User: The target is a TfoX/Sxy family protein from a Rhodospirillaceae bacterium.
Target sequence: MTPLGPVRAQAMFGGHGIFLEDLMLGLTLDDQLWLKADDLNRSLYCDAGSHCFVYRRMGKPVELGFWCVLPEIWADPHDLIAWAESAFAAAKRTKAGKR
Starting minibinder: SRVKVIVEPAPPALAQVLLRARDPLIRVIQRGDDYSIELRDVTRAELRSLLRQFEWFAEHTGEPEIEEFARRFRRAIQ

Modelled complex:
């Protein structure tokens, strides 16, 4: 992801966390890349037909705010860069908005 | 040298991410709706690496229960 700047991959949970400027953009789980999302950017993933990570809390499904990168997005550098930029924007909003 | 660490409770979000990640260092133990994290045969370097991973995950998700887990883990491995 060189056009975004110095993106780093670091070991995380047996896979890798993907970082830019000390913010996590996403991580690998189950041999897939999952990117950070919030209310402002989740439609980008939904419109592409992606799916979000869902976990169960007391039997109920809850979304975690990470969305899967589909193979066709991986194959197109412009699309992948756009999704990574969207994830970085979401990560920055999360950092800023939580305070 | 290698050690064993158990941290409980583990937040459901974190536990279920770890179940999907299948890190061989991390065993997730589930009893009903309650989760625990067990680390077996880990070095102190691996523990410090996992602490950074849990802290980054807590910060990134912003979930109070995951932030509390990271604090407990930090205390547990001191």
């Amino acid at each position: 992801m060189t056009p975004l700047g110095p993106v780093r991959a670091q070991a995380m949970f047996g896979g890798h966390g993907i970082f830019l400027e000390d913010l996590m953009l996403g991580l690998t789980l189950d041999d897939q890349l999952w990117l950070k999302a919030d209310d402002l950017n989740r439609s980008l993933y939904c419109d592409a037909g992606s799916h979000c990570f869902v976990y169960r809390r007391m039997g109920k499904p809850v979304e975690l705010g990470f969305w899967c990168v589909l193979p066709e997005i991986w194959a197109d550098p412009h699309d992948l860069i756009a999704w990574a930029e969207s994830a970085f924007a979401a990560a920055k909003r999360t950092k800023a908005g939580k305070r | 040298s290698r050690v064993k660490v158990i941290v409980e409770p583990a937040p459901p979000a974190l536990a279920q991410v770890l179940l999907r990640a299948r890190d061989p260092l991390i065993r997730v133990i589930q009893r009903g709706d309650d989760y625990s994290i067990e680390l077996r045969d880990v070095t102190r370097a691996e523990l410090r690496s996992l602490l950074r991973q849990f802290e980054w995950f807590a910060e990134h998700t912003g979930e109070p229960e995951i932030e509390e887990f990271a604090r407990r883990f930090r205390r547990a491995i001191q």

Advisor: All structures and binding effects here are computational predictions, not measurements.

User: The first candidate is H60Y. Binder H60, in helix 2, rests on target M24 and hydrogen-bonds to its backbone, while its own backbone bonds to target K36. What happens?

Advisor: Predicted affinity rises sharply, and this becomes the working design. Y60 lies against target M24, L25, G26, L27, K36 and F66, keeps the backbone bond and adds a hydrogen bond to the K36 backbone. The larger ring probably fills this mostly nonpolar patch better.

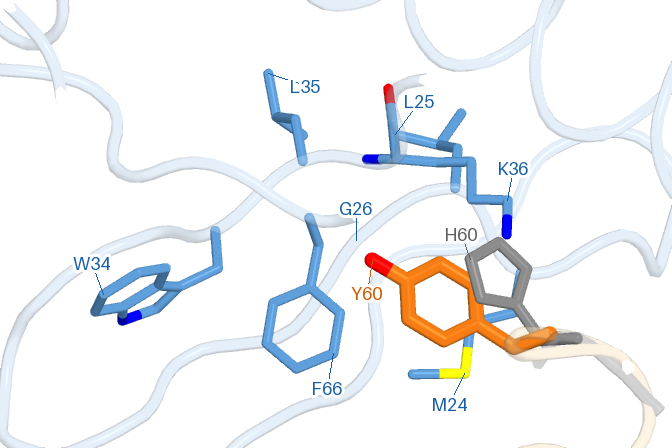
H60Y is shown with target M24, G26, K36 and F66, the old side chain gray, the new one orange and the target blue. In every panel, a dashed line is a polar contact in that particular model; the description keeps to bonds found in a majority of the models.

User: What about A13S+R20G+Q53N+W56H? On the target, A13 touches Y55 and L64, R20 touches F53, and W56 covers Q10, M12 and F19. Binder Q53 meets target M12 and F13, hydrogen-bonding to the F13 backbone.

Advisor: It ranks worse. S13 keeps its neighbors, and N53 shifts its hydrogen bonding to target Q10 and A11. G20 only grazes target D30, and H56 retains just F19. Lost packing may be responsible, though no edit is isolated.

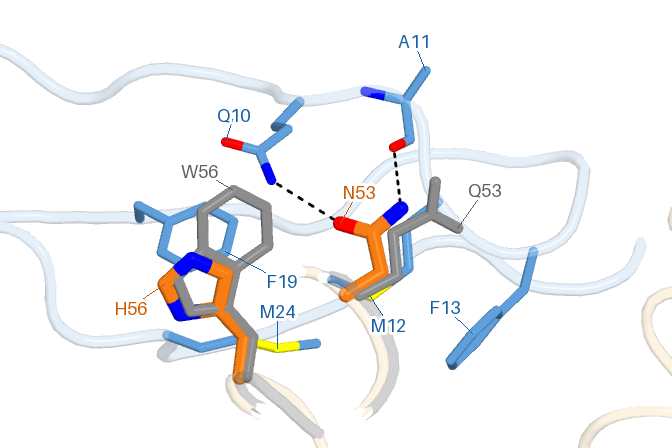
Q53N and W56H appear with target Q10, A11, M12, F13 and F19.

User: Next is L14F+A21M+D33Y+Q53L. L14 skims target F13, A21 sits against it and Q53 bonds to its backbone. D33, in a loop, brushes target M58 and G59.

Advisor: Predicted affinity falls steeply. M21 reaches target L29 and Y33 settles on M58 and G59, but F14 has no lasting contact, and both L53 and binder L18 lose target F13. Added bulk may disturb the fit around that ring.

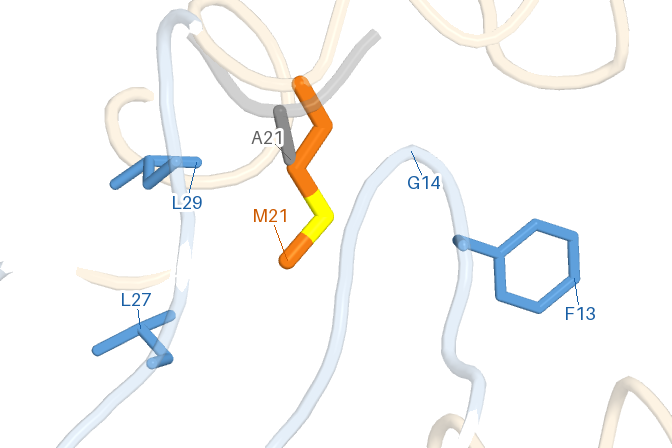
A21M is drawn beside target F13, G14, L27 and L29.

User: And Q53E alone, at the helix 2 residue that meets target M12 and F13?

Advisor: It is predicted to be neutral, so the working design keeps Q53. Glutamate preserves the packing and the bond to the F13 backbone, suggesting that a similar shape suffices despite the charge.

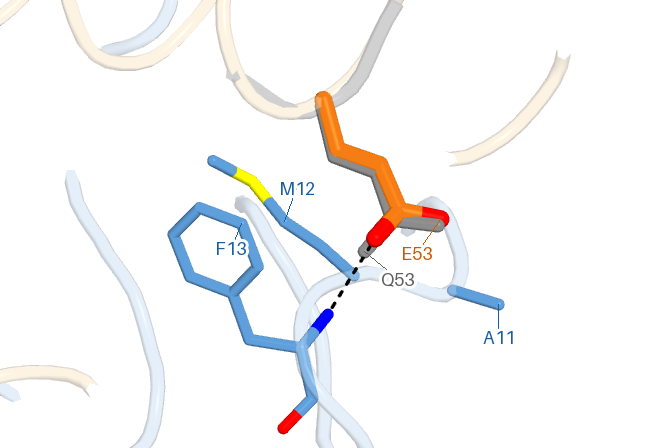
Q53E is shown with target A11, M12 and F13.

User: What does T61Q do? T61, in helix 2, only grazes target K36.

Advisor: This candidate underperforms in silico. Q61 gains contact with target L64, so the contacts do not explain the decline.

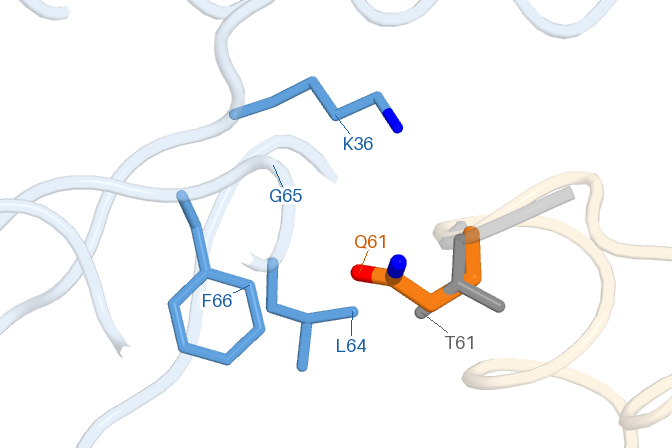
T61Q appears near target K36, L64, G65 and F66.

User: E65, in helix 3, forms a salt bridge with target R57. How does E65Q fare?

Advisor: Predicted affinity is about the same. Q65 loses the bridge and only skims R57. That pairing may contribute little, although a bridge appearing between binder E67 and target K98 could compensate.

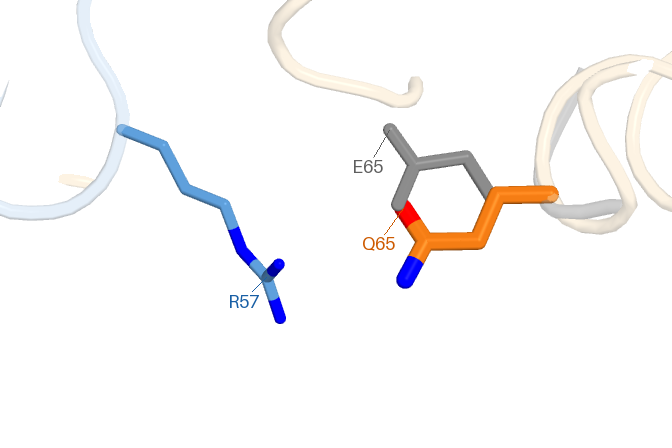
E65Q is drawn with target R57.

User: Consider Q16N+F54W+E63R+E67R. Q16 lies along target Y55 and R56, bonding to the R56 backbone. F54 touches target F13, E63 touches target L64, and E67 has no stable partner.

Advisor: It ranks far worse. The shorter N16 holds Y55 but loses R56, and binder E65 loses its salt bridge. W54 and R63 keep their neighbors, while R67 stays free. The missing hydrogen bond, crowding at F13 or added positive charge could each contribute.

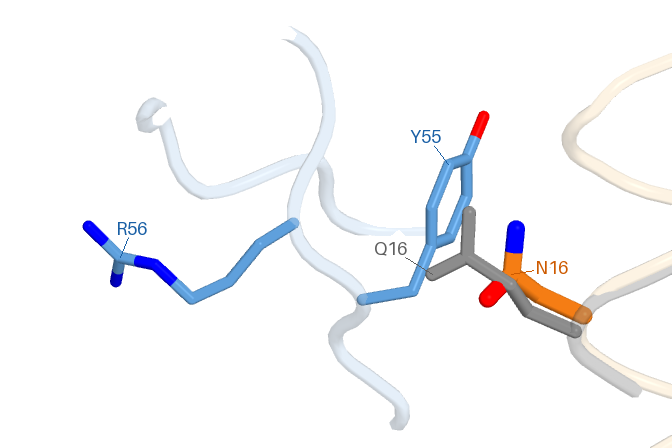
Q16N is shown beside target Y55 and R56.

User: What about R74K? R74, in helix 3, makes no sustained contact with the target.

Advisor: The ranking is essentially unchanged, as might be expected when K74 keeps the charge and also stays off the target.

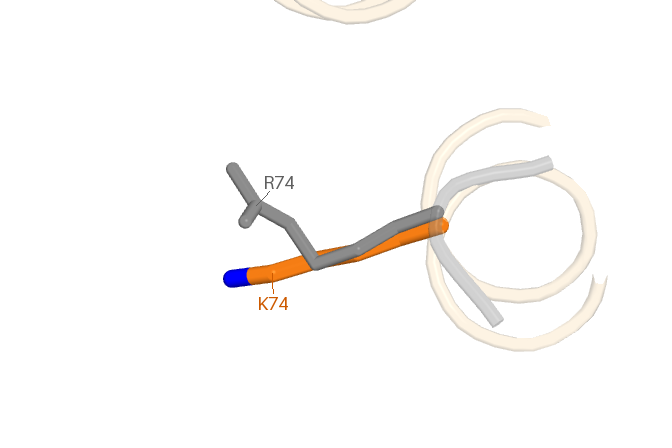
R74K is shown with no target residue close enough to draw.

User: Now V3I+R20G+A45E+Y60F. V3 and A45 are off the interface, R20 leans on target F53, and Y60 fills the patch around target M24 and F66.

Advisor: The combination is predicted to be neutral and is not carried forward. I3 and E45 find no partners, and G20 gives up F53. F60 retains tyrosine's packing and backbone bond without the extra hydrogen bond, which suggests the ring matters more than the hydroxyl.

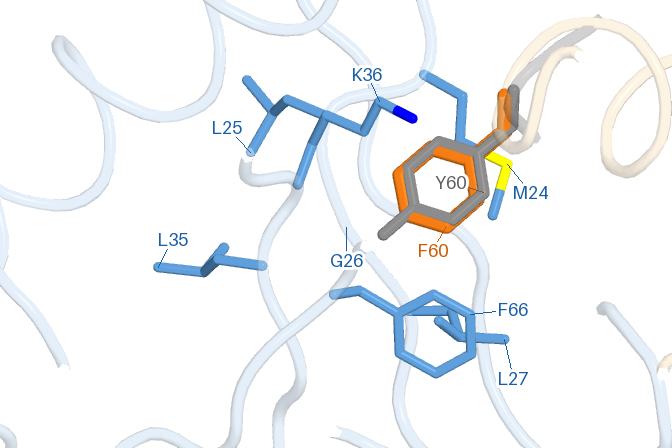
Y60F appears with target M24, G26, L27, K36 and F66.

User: And D33E, where the loop brushes target M58 and G59?

Advisor: Predicted affinity holds level. The longer E33 reaches M58 and hydrogen-bonds to its backbone, but a bond at the rim may merely replace one with water.

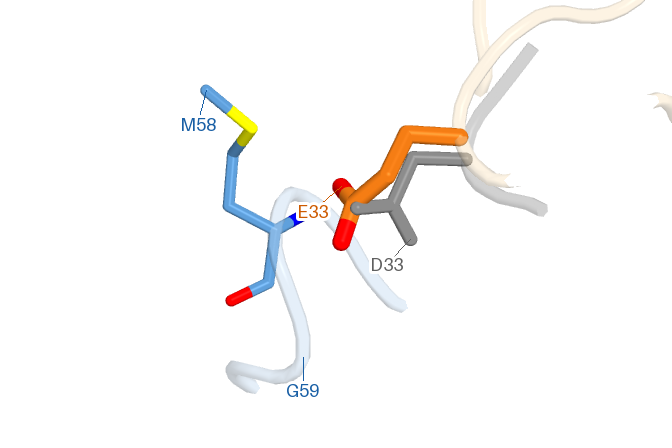
D33E is drawn next to target M58 and G59.

User: How about V17L+A21N+E59Q+E65N? V17, in helix 1, touches target L29 and F53, and A21 touches target F13. E59 skims target D22, L23, T94 and K95, while E65 pairs with target R57.

Advisor: Predicted affinity is lower. L17 extends to target F13, L27 and F66, and N21 bonds to the backbones of F13, T28 and D30. Q59 remains marginal, N65 loses R57, and binder Y60 loses its extra hydrogen bond. Burying a polar amide at 21 may be costly, but the edits cannot be separated.

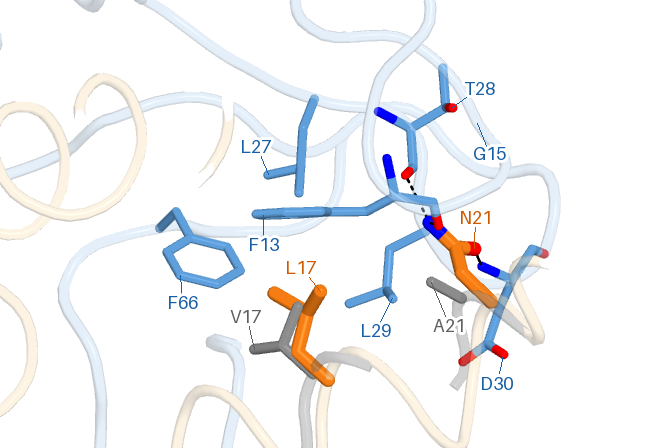
V17L and A21N are shown with target F13, L27, T28, L29, D30 and F66.

User: L18, in helix 1, rests against target F13. What does L18Y do?

Advisor: It is predicted to be strongly deleterious. Y18 still touches F13, but binder D23, Q53 and F54 all lose their packing against it. The bulkier ring probably disrupts the cradle they form together.

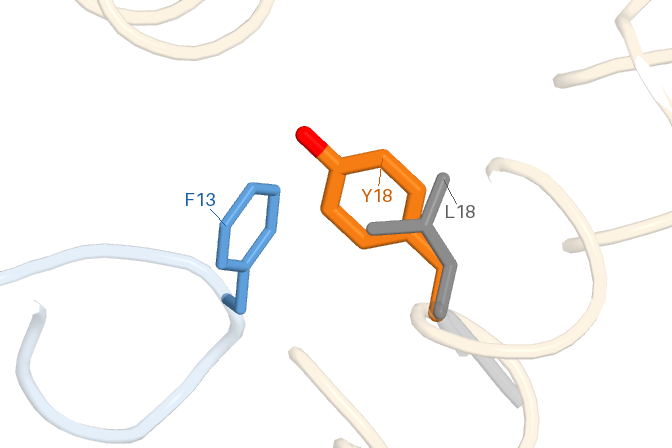
L18Y appears beside target F13.

User: What about Y60R, replacing the ring that spans target M24 through L27, K36 and F66?

Advisor: Predicted affinity drops sharply, and the modelled binding arrangement is too uncertain to assign contacts. A flexible, positive side chain plausibly suits this nonpolar patch poorly, especially beside K36.

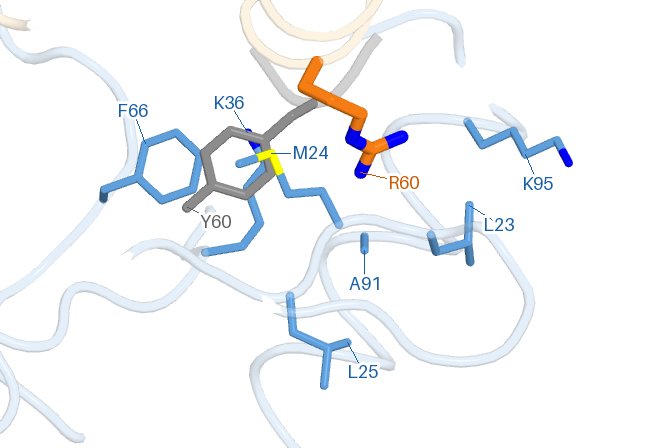
Y60R is drawn with target M24, L25, K36, F66 and K95.

User: Take A13M+F54G+T61S+E65K. On the target side, A13 meets Y55 and L64, F54 meets F13, T61 grazes K36, and E65 bridges to R57.

Advisor: It underperforms badly in silico. M13 keeps the same neighbors and S61 stays peripheral. G54 all but loses target F13, and K65 puts a positive charge near R57. Lost packing, a helix weakened by glycine and charge repulsion are all plausible causes.

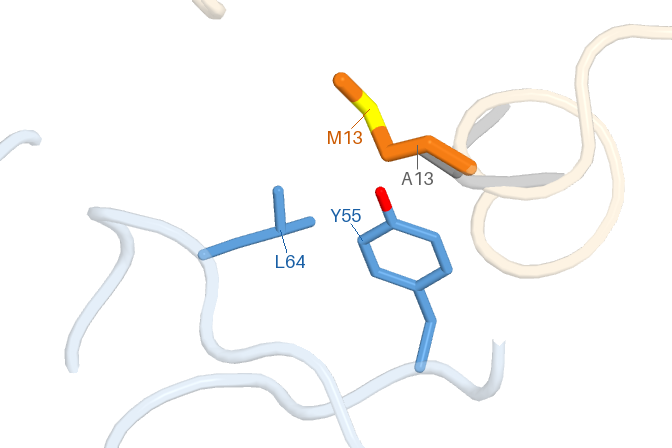
A13M is shown with target Y55 and L64.

User: And A13I+A21L+I26L+E65D? A13 adjoins target Y55 and L64, A21 sits against target F13, I26 skims that ring, and E65 pairs with target R57.

Advisor: This ranks much worse. I13, L26 and D65 keep their predecessors' contacts. L21 adds target L27 and L29, while binder V17 loses L29 and binder F57 loses target F66. Leucine at 21 may wedge the surfaces apart, though it comes with other edits.

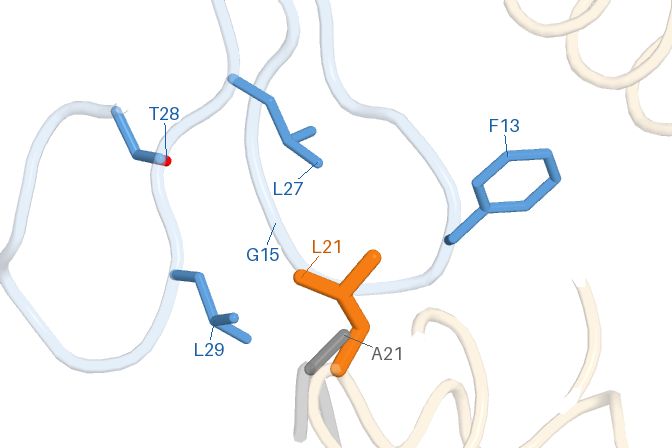
A21L appears among target F13, G15, L27, T28 and L29.

User: What happens with E67S? E67, in helix 3, has no stable target contact in the working design.

Advisor: Predicted affinity hardly moves. S67 has no partner either, so the bridge to target K98 seen in some candidates seems dispensable.

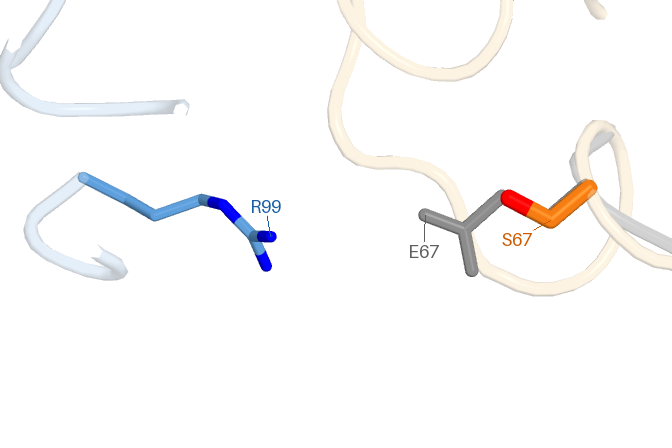
E67S is drawn near target R99.

User: Next is R20G+F54Y+Y60F+E67D. R20 touches target F53, F54 touches target F13, Y60 occupies the patch at target M24, and E67 is free.

Advisor: The set is predicted to be deleterious. G20 loses F53, Y54 and F60 keep their packing, and D67 stays unpaired. Binder D23 loses its contact and hydrogen bond with target G14. Since R20G and Y60F were tolerated together earlier, F54Y is a suspect, perhaps through crowding around F13.

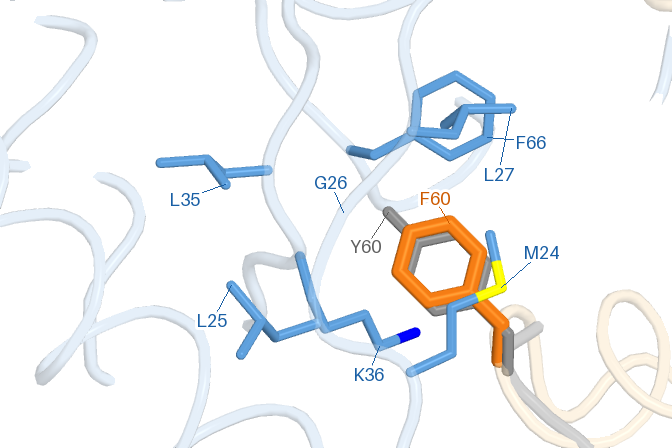
Y60F is shown with target M24, L25, L27, K36 and F66.

User: How does Q16R+L18M+D23E+E67D fare? Q16 touches target Y55 and bonds to the R56 backbone. L18 and D23 flank target F13, D23 also bonds to the target G14 backbone, and E67 is unpaired.

Advisor: Predicted affinity falls. M18 and E23 preserve their contacts, and D67 just brushes target K98. R16 lies on target F53 and Y55 but loses R56. That hydrogen bond also vanished with Q16N, so it may matter, though neither edit is tested alone.

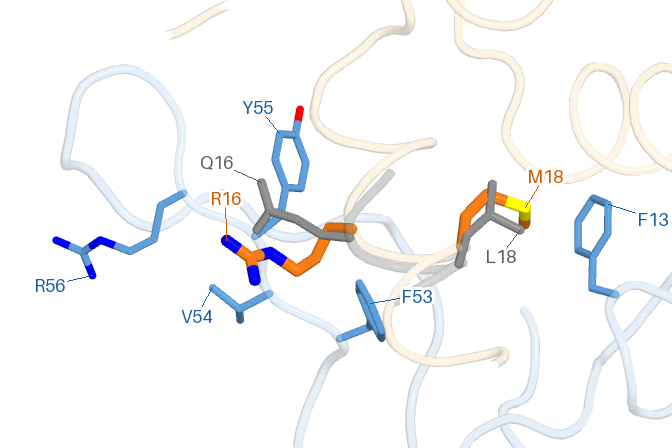
Q16R and L18M appear with target F13, F53, Y55 and R56.

User: What about A13S+V17F+Q53N+Y60F? On the target, A13 touches Y55 and L64, V17 touches L29 and F53, and Y60 covers the M24 patch. Binder Q53 meets target M12 and F13, bonding to the F13 backbone.

Advisor: It outperforms the working design in silico and replaces it. F17 now spans target F13, L27, L29, F53 and F66, while S13 and F60 keep their packing. N53 holds M12 and F13 but drops the hydrogen bond, and binder D23 gains one to the F13 backbone.

V17F is the likeliest contributor, since the other edits all occurred in candidates that did not improve, but it is not isolated. L17 reached the same residues in a worse candidate, so ring shape or the accompanying edits may make the difference.

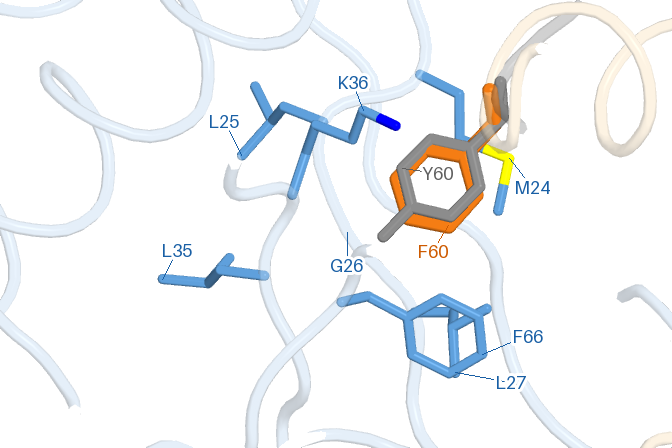
Y60F is drawn among target M24, G26, L27, K36 and F66.

User: Which design is best overall?

Advisor: That one, which differs from the start by A13S+V17F+Q53N+H60F. Its predicted affinity is far higher than the starting design's, and its modelled interface is confident.
Final sequence: SRVKVIVEPAPPSLAQFLLRARDPLIRVIQRGDDYSIELRDVTRAELRSLLRNFEWFAEFTGEPEIEEFARRFRRAIQ

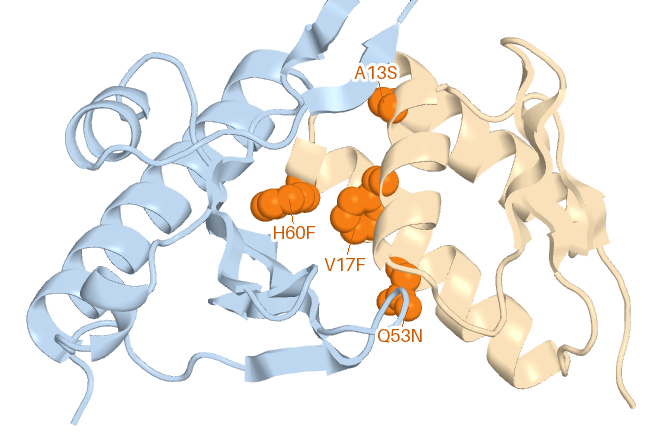
The final complex shows the target in pale blue, the binder in pale orange and the changed side chains as orange spheres.

User: So what does this target want from a binder?

Advisor: Most clearly, the predictions favor tyrosine or phenylalanine at binder position 60, against target M24 through L27, K36 and F66. Less certainly, they favor phenylalanine at 17, reaching the neighboring hydrophobic surface around target L27, L29 and F53.

They also favor a snug cradle for target F13, built from binder L18, A21, D23, I26, F54 and F57, with a polar residue at 53. Binder W56 over target M12 and F19, and Q16 bonding to the target R56 backbone, look worth keeping, though that evidence comes from combined edits.

The predictions disfavor arginine at 60, tyrosine at 18 and glutamine at 61. Every candidate that enlarges 21 or replaces F54 also ranks worse, always alongside other edits. Modest swaps at 33, 65, 67 and 74 change little, so a close nonpolar fit appears to count for more than extra polar contacts at the rim.